Sequence changes in a nanobody designed against an AlpA family phage regulatory protein

The target is an AlpA family phage regulatory protein from the Rhizobium/Agrobacterium group: MKKLLNSRRFYRLSEILAPDGPIPISKSSWWNRVATGEFPSPVKLGPRTTAWRASDIEELIQRFEGGVNNER

The starting nanobody (VHH), numbered sequentially along the chain: QVQLQESGGGLVQPGGSLRLSCAASGFTFSEYSMYWVRQAPEKGLEWVSVIMYDGGDKYYADSVKGRFTVSRDNAKNTLYLQMNSLKPEDAAQYYCAKFTGPGSFNSKMVRGQGTQVTVSS

Co-folded model of the target and the binder:
């Protein structure tokens, strides 16, 4: 498993999605999957601050990696 | 008990505008991010927009970006969607929604009855 992020507790969407992050989907697809409950909803940090808990993003990445491994 | 009531839908010509409203009650509105989603015949639920709890960050589906503006008035417990330059593809039942849980993976979406937007030439 690649290390997604440093020791930070929260990540912005730009740090999660490609090209700067490990998940290669569009912002629209991300928000759609947040709306359906497949992806974690963001947490409240303050005005104009949209972020996700690192533990949720690490769990999501493990699901992607597990799904890729399970394709076989 | 969470209640969400959408209004402001109607019939409009292509290129026209509508402003949707969503009256919220039964929860502390200012603590929740709010969503607009829509459903057209023969399509699944499609995310349209989200606005953070304090009105700071706003995000839009690519198909509506530049044409729709989401806003909220936390003093009035009301969510809005300003829809400009409407296209036939925007015709759908529009719902406002929120998640019921603490965030993260354990939340479920609650939505109102919706309001119909029809776009015809």
């Amino acid at each position: 498993m690649k290390k997604l992020l440093n020791s930070r507790r929260f990540y912005r969407l730009s740090e999660i999605l490609a090209p700067d992050g490990p998940i290669p989907i569009s912002k629209s697809s991300w928000w759609n999957r947040v709306a359906t409950g497949e992806f974690p909803s963001p947490v409240k940090l303050g005005p104009r601050t949209t972020a996700w808990r690192a533990s949720d993003i690490e769990e999501l990445i493990q699901r992607f990696e597990g799904g890729v491994n399970n394709e076989r | 008990q969470v209640q969400l009531q959408e209004s402001g839908g109607g019939l409009v010509q292509p290129g026209g505008s509508l402003r949707l409203s969503c009256a919220a009650s039964g929860f502390t509105f200012s603590e929740y991010s709010m969503y607009w989603v829509r459903q057209a015949p023969e399509k699944g639920l499609e995310w349209v927009s989200v606005i953070m709890y304090d009105g700071g960050d706003k995000y839009y589906a690519d198909s509506v970006k530049g044409r729709f503006t989401v806003s909220r008035d936390n003093a009035k417990n009301t969510l809005y969607l300003q829809m400009n330059s409407l296209k036939p593809e925007d015709a759908a039942q529009y719902y406002c929604a929120k998640f019921t849980g603490p965030g993260s993976f354990n939340s479920k979406m609650v939505r109102g009855q919706g309001t119909q937007v029809t776009v015809s030439s």

All structures and effects on binding are computed with a model rather than measured.

1. The first mutant carries F99→Y in CDR3, where the phenylalanine rests against target V34 and A35. It is predicted to bind less strongly than the starting design, which remains the parent, the best design so far and the basis of the next mutant. The model cannot place the mutant reliably, so no contacts explain the cost of the added hydroxyl.

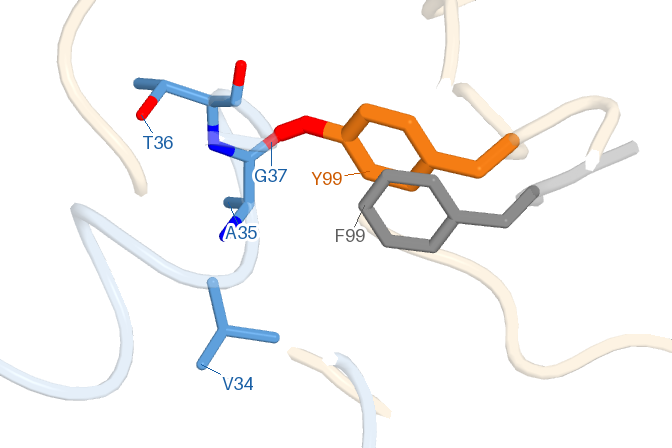
F99→Y beside target V34 to G37, with the old side chain gray, the new one orange and target residues blue. Each close-up shows one of several predicted models, with close polar atoms joined by dashes; the text follows the consensus of the predictions, so the two can differ.

2. S33→E changes a CDR1 serine that has no steady contact with the target. Predicted affinity is far higher, and this mutant becomes the parent. E33 lies against target P42, binder E31 gains contacts with target K44 and P47, and binder Y59 meets target K27, while hydrogen bonds to target S28, N32 and G46 are lost. The longer side chain may fill space that serine leaves empty and help the interface settle differently.

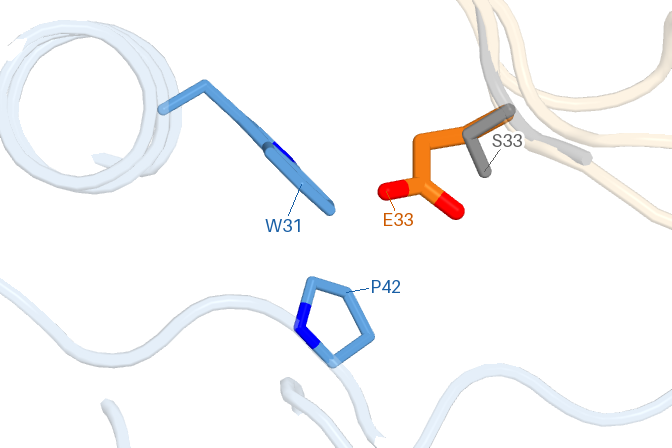
S33→E near target W31 and P42, with the old binder laid onto the new pose.

3. Y35→R replaces a CDR1 tyrosine that lies against W31 and A35 on a target helix. In the model, the mutant looks like a much worse binder than the parent. No dependable arrangement of the complex emerges, but a flexible, charged arginine is plausibly a poor substitute for an aromatic ring on this nonpolar surface.

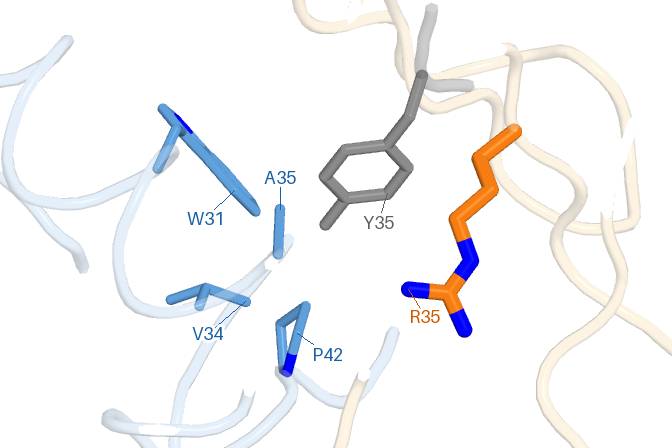
Y35→R with target W31, V34, A35 and P42.

4. M52→D/P102→I/G103→S alters a CDR2 methionine that touches target W31 and two CDR3 residues at the edge of the target's S41 to V43 stretch. The predicted outcome for engagement of the target is a large loss. The binding geometry is uncertain and no change is isolated. A carboxylate beside tryptophan could be responsible, as could new backbone preferences in CDR3.

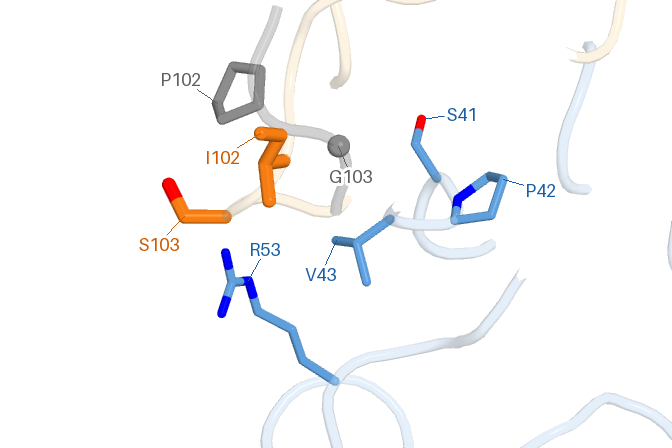
P102→I/G103→S with target S41, P42, V43 and R53.

5. In E33→D/V50→P/F99→Q, the original glutamate touches target P42, the CDR2 valine target W31, and the phenylalanine target V34, A35 and S41. Carrying these changes, the binder is expected to interact far more weakly than the parent. Its position is unresolved. Proline may distort the strand at position 50, while the other changes shorten one side chain and strip another of its ring.

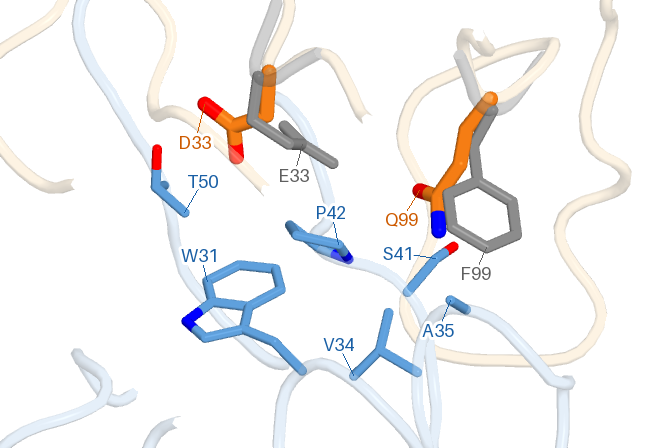
E33→D/F99→Q laid onto the earlier pose, with target W31, V34, A35, S41 and P42.

6. F99→Y/P102→L/S107→A lies wholly in CDR3, where F99 contacts target V34, A35 and S41, P102 grazes target V43, and S107 hydrogen-bonds to target S41. The mutant is predicted to bind more strongly and becomes the parent, with E33 retained. Y99 keeps the ring contacts and adds hydrogen bonds to the backbone of target V34 and A35. Binder G101 and G103 now bond backbone to backbone with target K44 and P42, respectively, and the backbones of binder L102 and G103 bond to target R53. Hydrogen bonds from binder positions 60, 104 and 107 are lost, as is the contact of E33 with target P42. Since F99→Y alone is unfavorable in the starting design, its value probably depends on the surrounding sequence, and no single change can be credited.

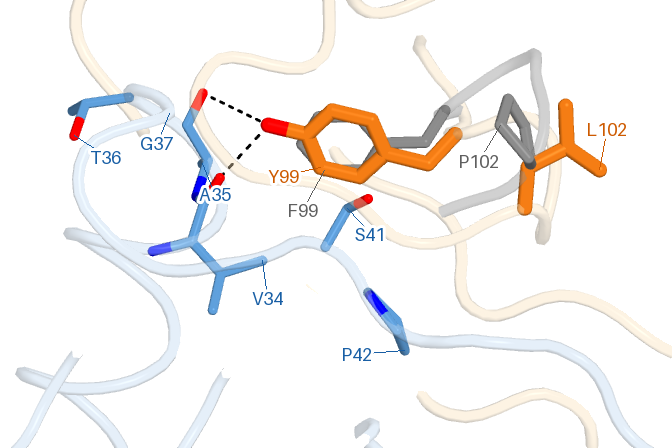
F99→Y/P102→L with target V34 to G37, S41 and P42.

7. G103→R replaces the CDR3 glycine whose backbone bonds to target P42 and R53. Computed affinity is far lower than the parent's. The model finds no reliable placement. A long side chain may not fit where the backbones approach so closely, and its positive charge would lie near target R53.

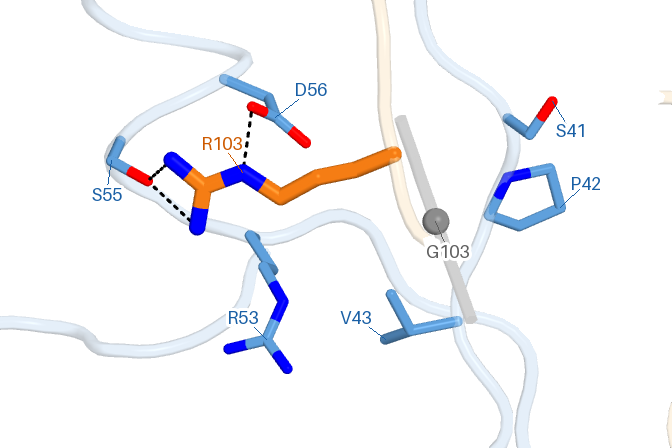
G103→R with target S41 to V43, R53, S55 and D56.

8. Y35→H/G103→D/S104→D changes the tyrosine on target W31 and A35, the same glycine, and a CDR3 serine whose backbone bonds to target S41. The modelled mutant looks like a much poorer binder than the parent. The nanobody shifts, H35 retains only target W31, and neither aspartate holds a steady contact. Loss of the CDR3 backbone bonds is a likely contributor, and a new salt bridge from binder E33 to target K44 does not compensate.

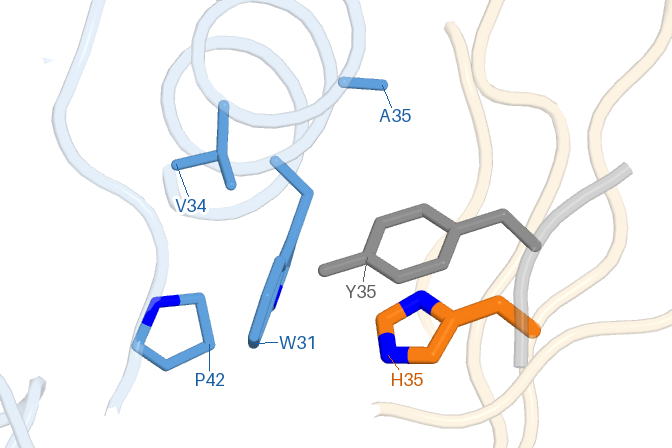
Y35→H with target W31, V34, A35 and P42.

9. G101→M adds a side chain to the CDR3 glycine that pairs with the backbone of target K44. The computed effect on target engagement is a large loss. The complex is too uncertain to yield contacts, but the close backbone pairing may leave room only for glycine.

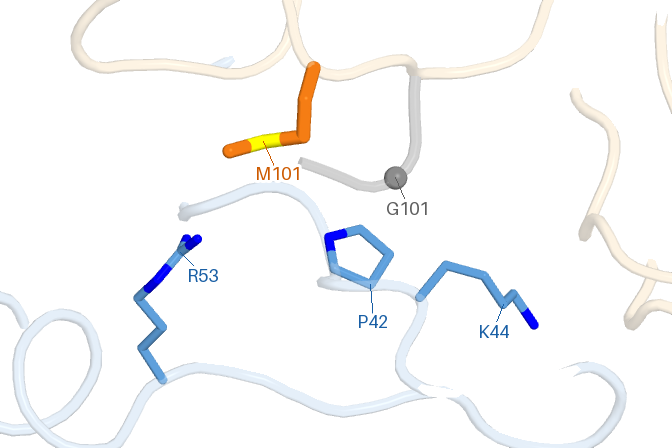
G101→M laid onto the earlier pose, with target P42, K44 and R53.

10. Y99→L replaces the tyrosine that rests on target V34, A35 and S41 and bonds to the backbone of the first two. With this change, the binder's predicted interaction is far weaker than the parent's. Leucine only brushes target V34 and S41, and CDR3 loses backbone bonds to target G37, K44 and R53. Hydrophobicity alone seems insufficient here, perhaps because the tyrosine also positions the rest of the loop.

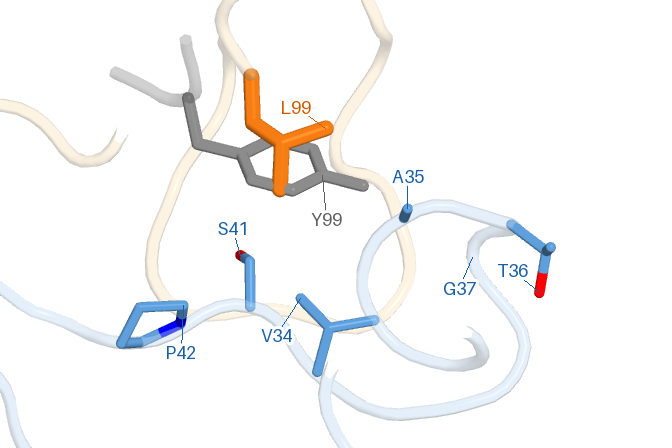
Y99→L with target V34 to G37, S41 and P42.

11. In Y32→Q/V50→W/G101→W, the CDR1 tyrosine leans on target K44, the valine touches target W31, and the glycine bonds to the backbone of target K44. The mutant is expected to bind much less strongly. It has no well-defined position on the target. Either tryptophan could crowd the interface, and crowding at position 101 would agree with mutant 9.

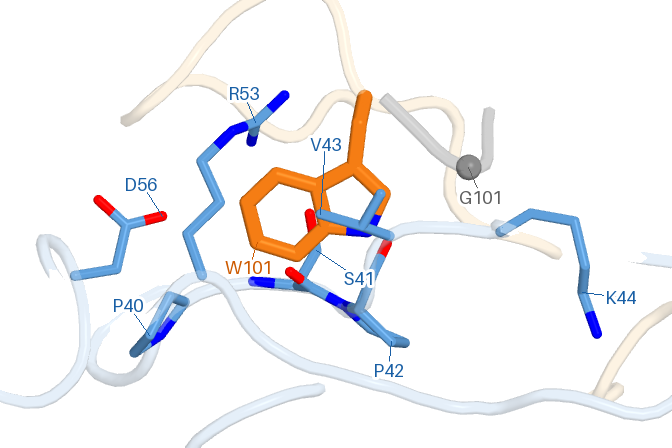
G101→W laid onto the earlier pose, with target P40 to K44, R53 and D56.

12. Y99→R again replaces the tyrosine spanning target V34, A35 and S41. Predicted affinity is lower than the parent's, though the drop is smaller than with leucine. R99 keeps a hydrogen bond to the backbone of target V34 but loses the bond to A35 and the ring's packing. A long hydrogen-bond donor thus appears to do part of the tyrosine's job.

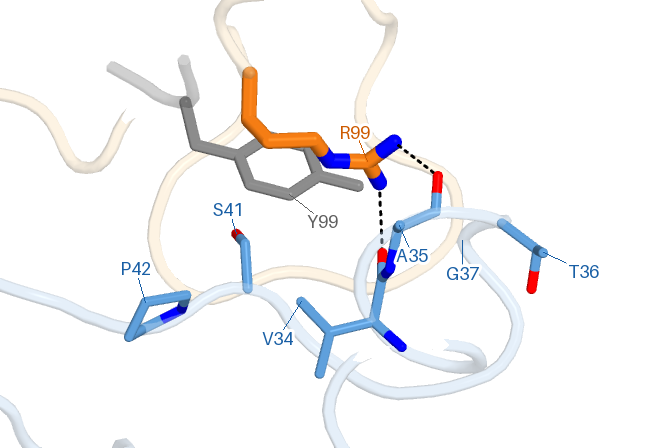
Y99→R with target V34 to G37, S41 and P42.

13. Y32→T/Y99→D/M109→I changes the tyrosine on target K44, the tyrosine on target V34, A35 and S41, and a CDR3 methionine on target A35. By prediction, this is a far worse binder than the parent. T32 has no steady contact, D99 and I109 only skim the target, and CDR3 loses backbone bonds to target S41, K44 and R53. Aspartate is short and cannot donate hydrogen bonds to backbone carbonyls, which may account for part of the loss.

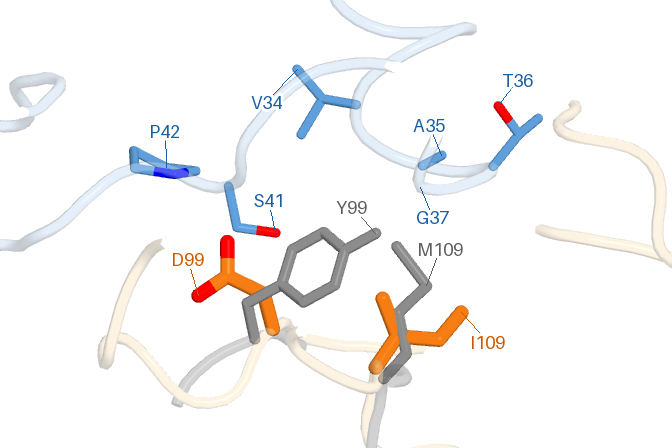
Y99→D/M109→I with target V34 to G37, S41 and P42.

14. N106→L replaces a CDR3 asparagine whose backbone bonds to that of target G37. The modelled result is a large loss of target engagement. The nanobody moves, L106 merely grazes target A35, and binder E31 and Y35 lose contacts. Although the original bond involves only the backbone, the asparagine may favor the local conformation that allows it.

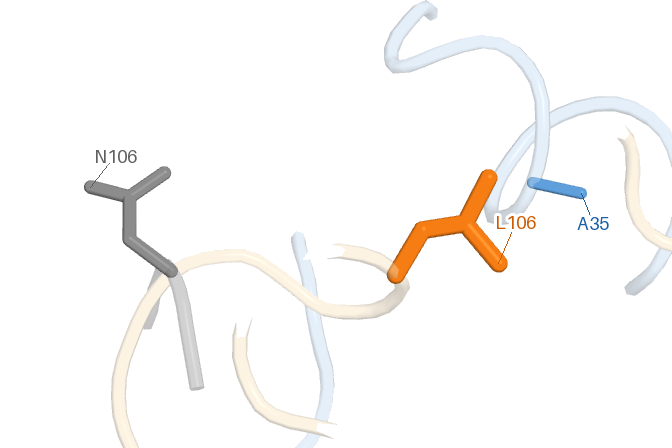
N106→L near target A35, with the old binder laid onto the new pose.

15. Y32→F/Y59→F/S104→Q alters the tyrosine on target K44, a CDR2 tyrosine on target K27 and W31, and the serine bonded to target S41. Carrying these changes, the binder forms a far weaker computed interaction than the parent. F59 keeps its contacts, F32 loses steady hold of target K44, and Q104 retains only the backbone-to-backbone bond with target S41. These modest differences do not readily explain so large a drop.

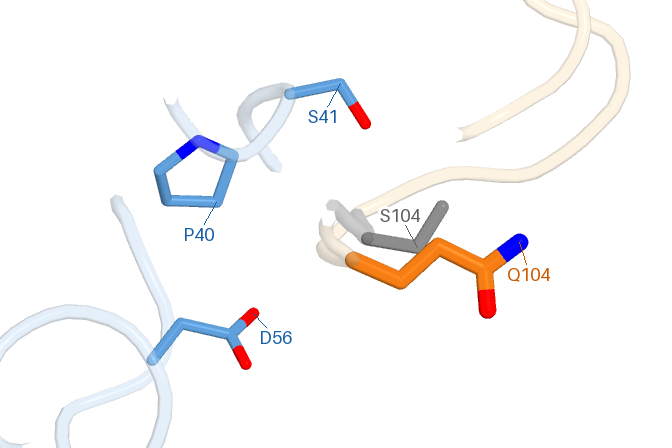
S104→Q with target P40, S41 and D56.

16. G101→Y puts an aromatic ring on the glycine paired with target K44. The mutant is predicted to bind much more weakly. As with methionine at this position, the model cannot settle on a complex, which supports the inference that a bulky side chain obstructs the backbone pairing.

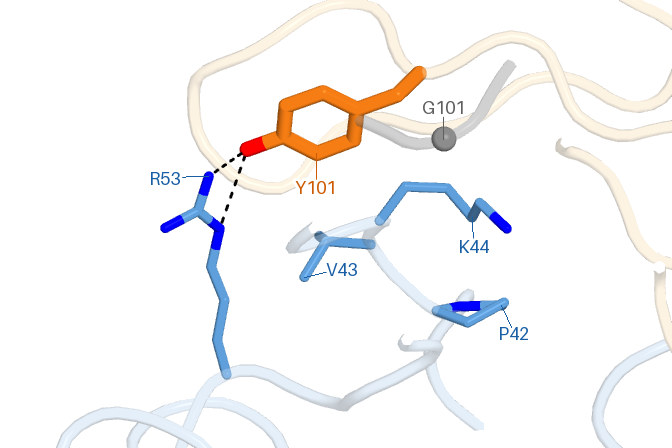
G101→Y with target P42 to K44 and R53.

17. In V50→I/Y59→W/F105→D, the valine touches target W31, the tyrosine target K27 and W31, and the CDR3 phenylalanine sits among target P40, D56, E59, L60 and R63. Expected affinity is far below the parent's. No trustworthy placement is found. Aspartate would remove a large nonpolar contact and bring negative charge near target D56 and E59, although the larger CDR2 residues may also contribute.

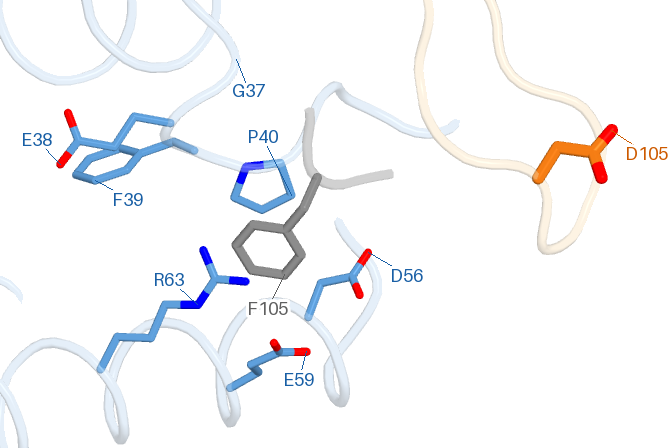
F105→D laid onto the earlier pose, with target G37 to P40, D56, E59 and R63.

18. E33→R reverses the charge of the CDR1 glutamate, which in this parent lies against target W31. In the model, the mutant looks like a much weaker binder than the parent. Its contacts cannot be assigned, but arginine may be too large for the site or be repelled by nearby target K44.

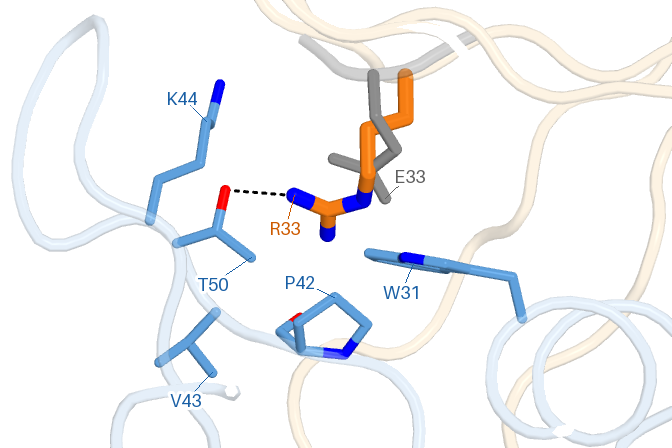
E33→R with target W31, P42 to K44 and T50.

The best design overall is mutant 6, which carries S33→E/F99→Y/P102→L/S107→A. Its interface is modelled with confidence, and it is predicted to bind far better than the starting design.

Final sequence: QVQLQESGGGLVQPGGSLRLSCAASGFTFSEYEMYWVRQAPEKGLEWVSVIMYDGGDKYYADSVKGRFTVSRDNAKNTLYLQMNSLKPEDAAQYYCAKYTGLGSFNAKMVRGQGTQVTVSS

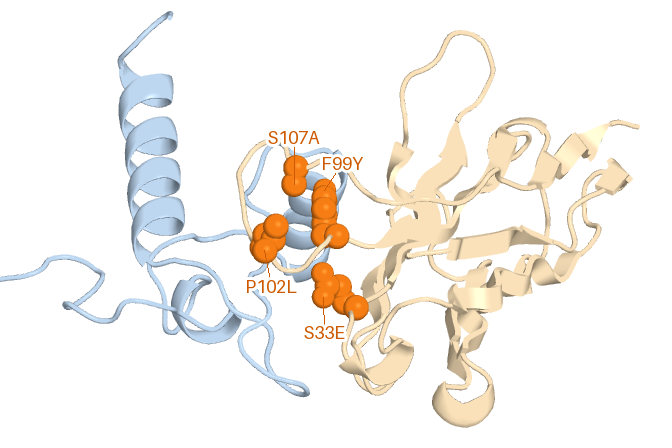
The final complex, with the target pale blue, the binder pale orange and the side chains that differ from the start as orange spheres.

The predictions favor a binder that covers the target helix around W31, V34 and A35 with aromatic and nonpolar side chains, here Y35, framework W47, V50, M52, Y59 and M109. At binder position 33, glutamate is strongly preferred to serine or arginine. Its salt bridge to target K44 is no guide to quality, since it appears only in mutants predicted to bind far worse. In the final CDR3, position 99 favors tyrosine, which both packs and hydrogen-bonds to the target backbone, although phenylalanine does better in the starting sequence.

Along the target loop from G37 to K44, and at target R53, the predictions favor hydrogen bonds made by the CDR3 backbone. These go with glycine at binder positions 101 and 103, serine at 104 and asparagine at 106. Binder F105 supplies a ring between target P40 and the helix bearing L60, though its contribution, like those of S104, L102 and A107, is never isolated. The changes to avoid in the binder, by these predictions, are bulky side chains at the two glycines, arginine at 33 or 35, leucine or arginine at 99, and leucine at 106.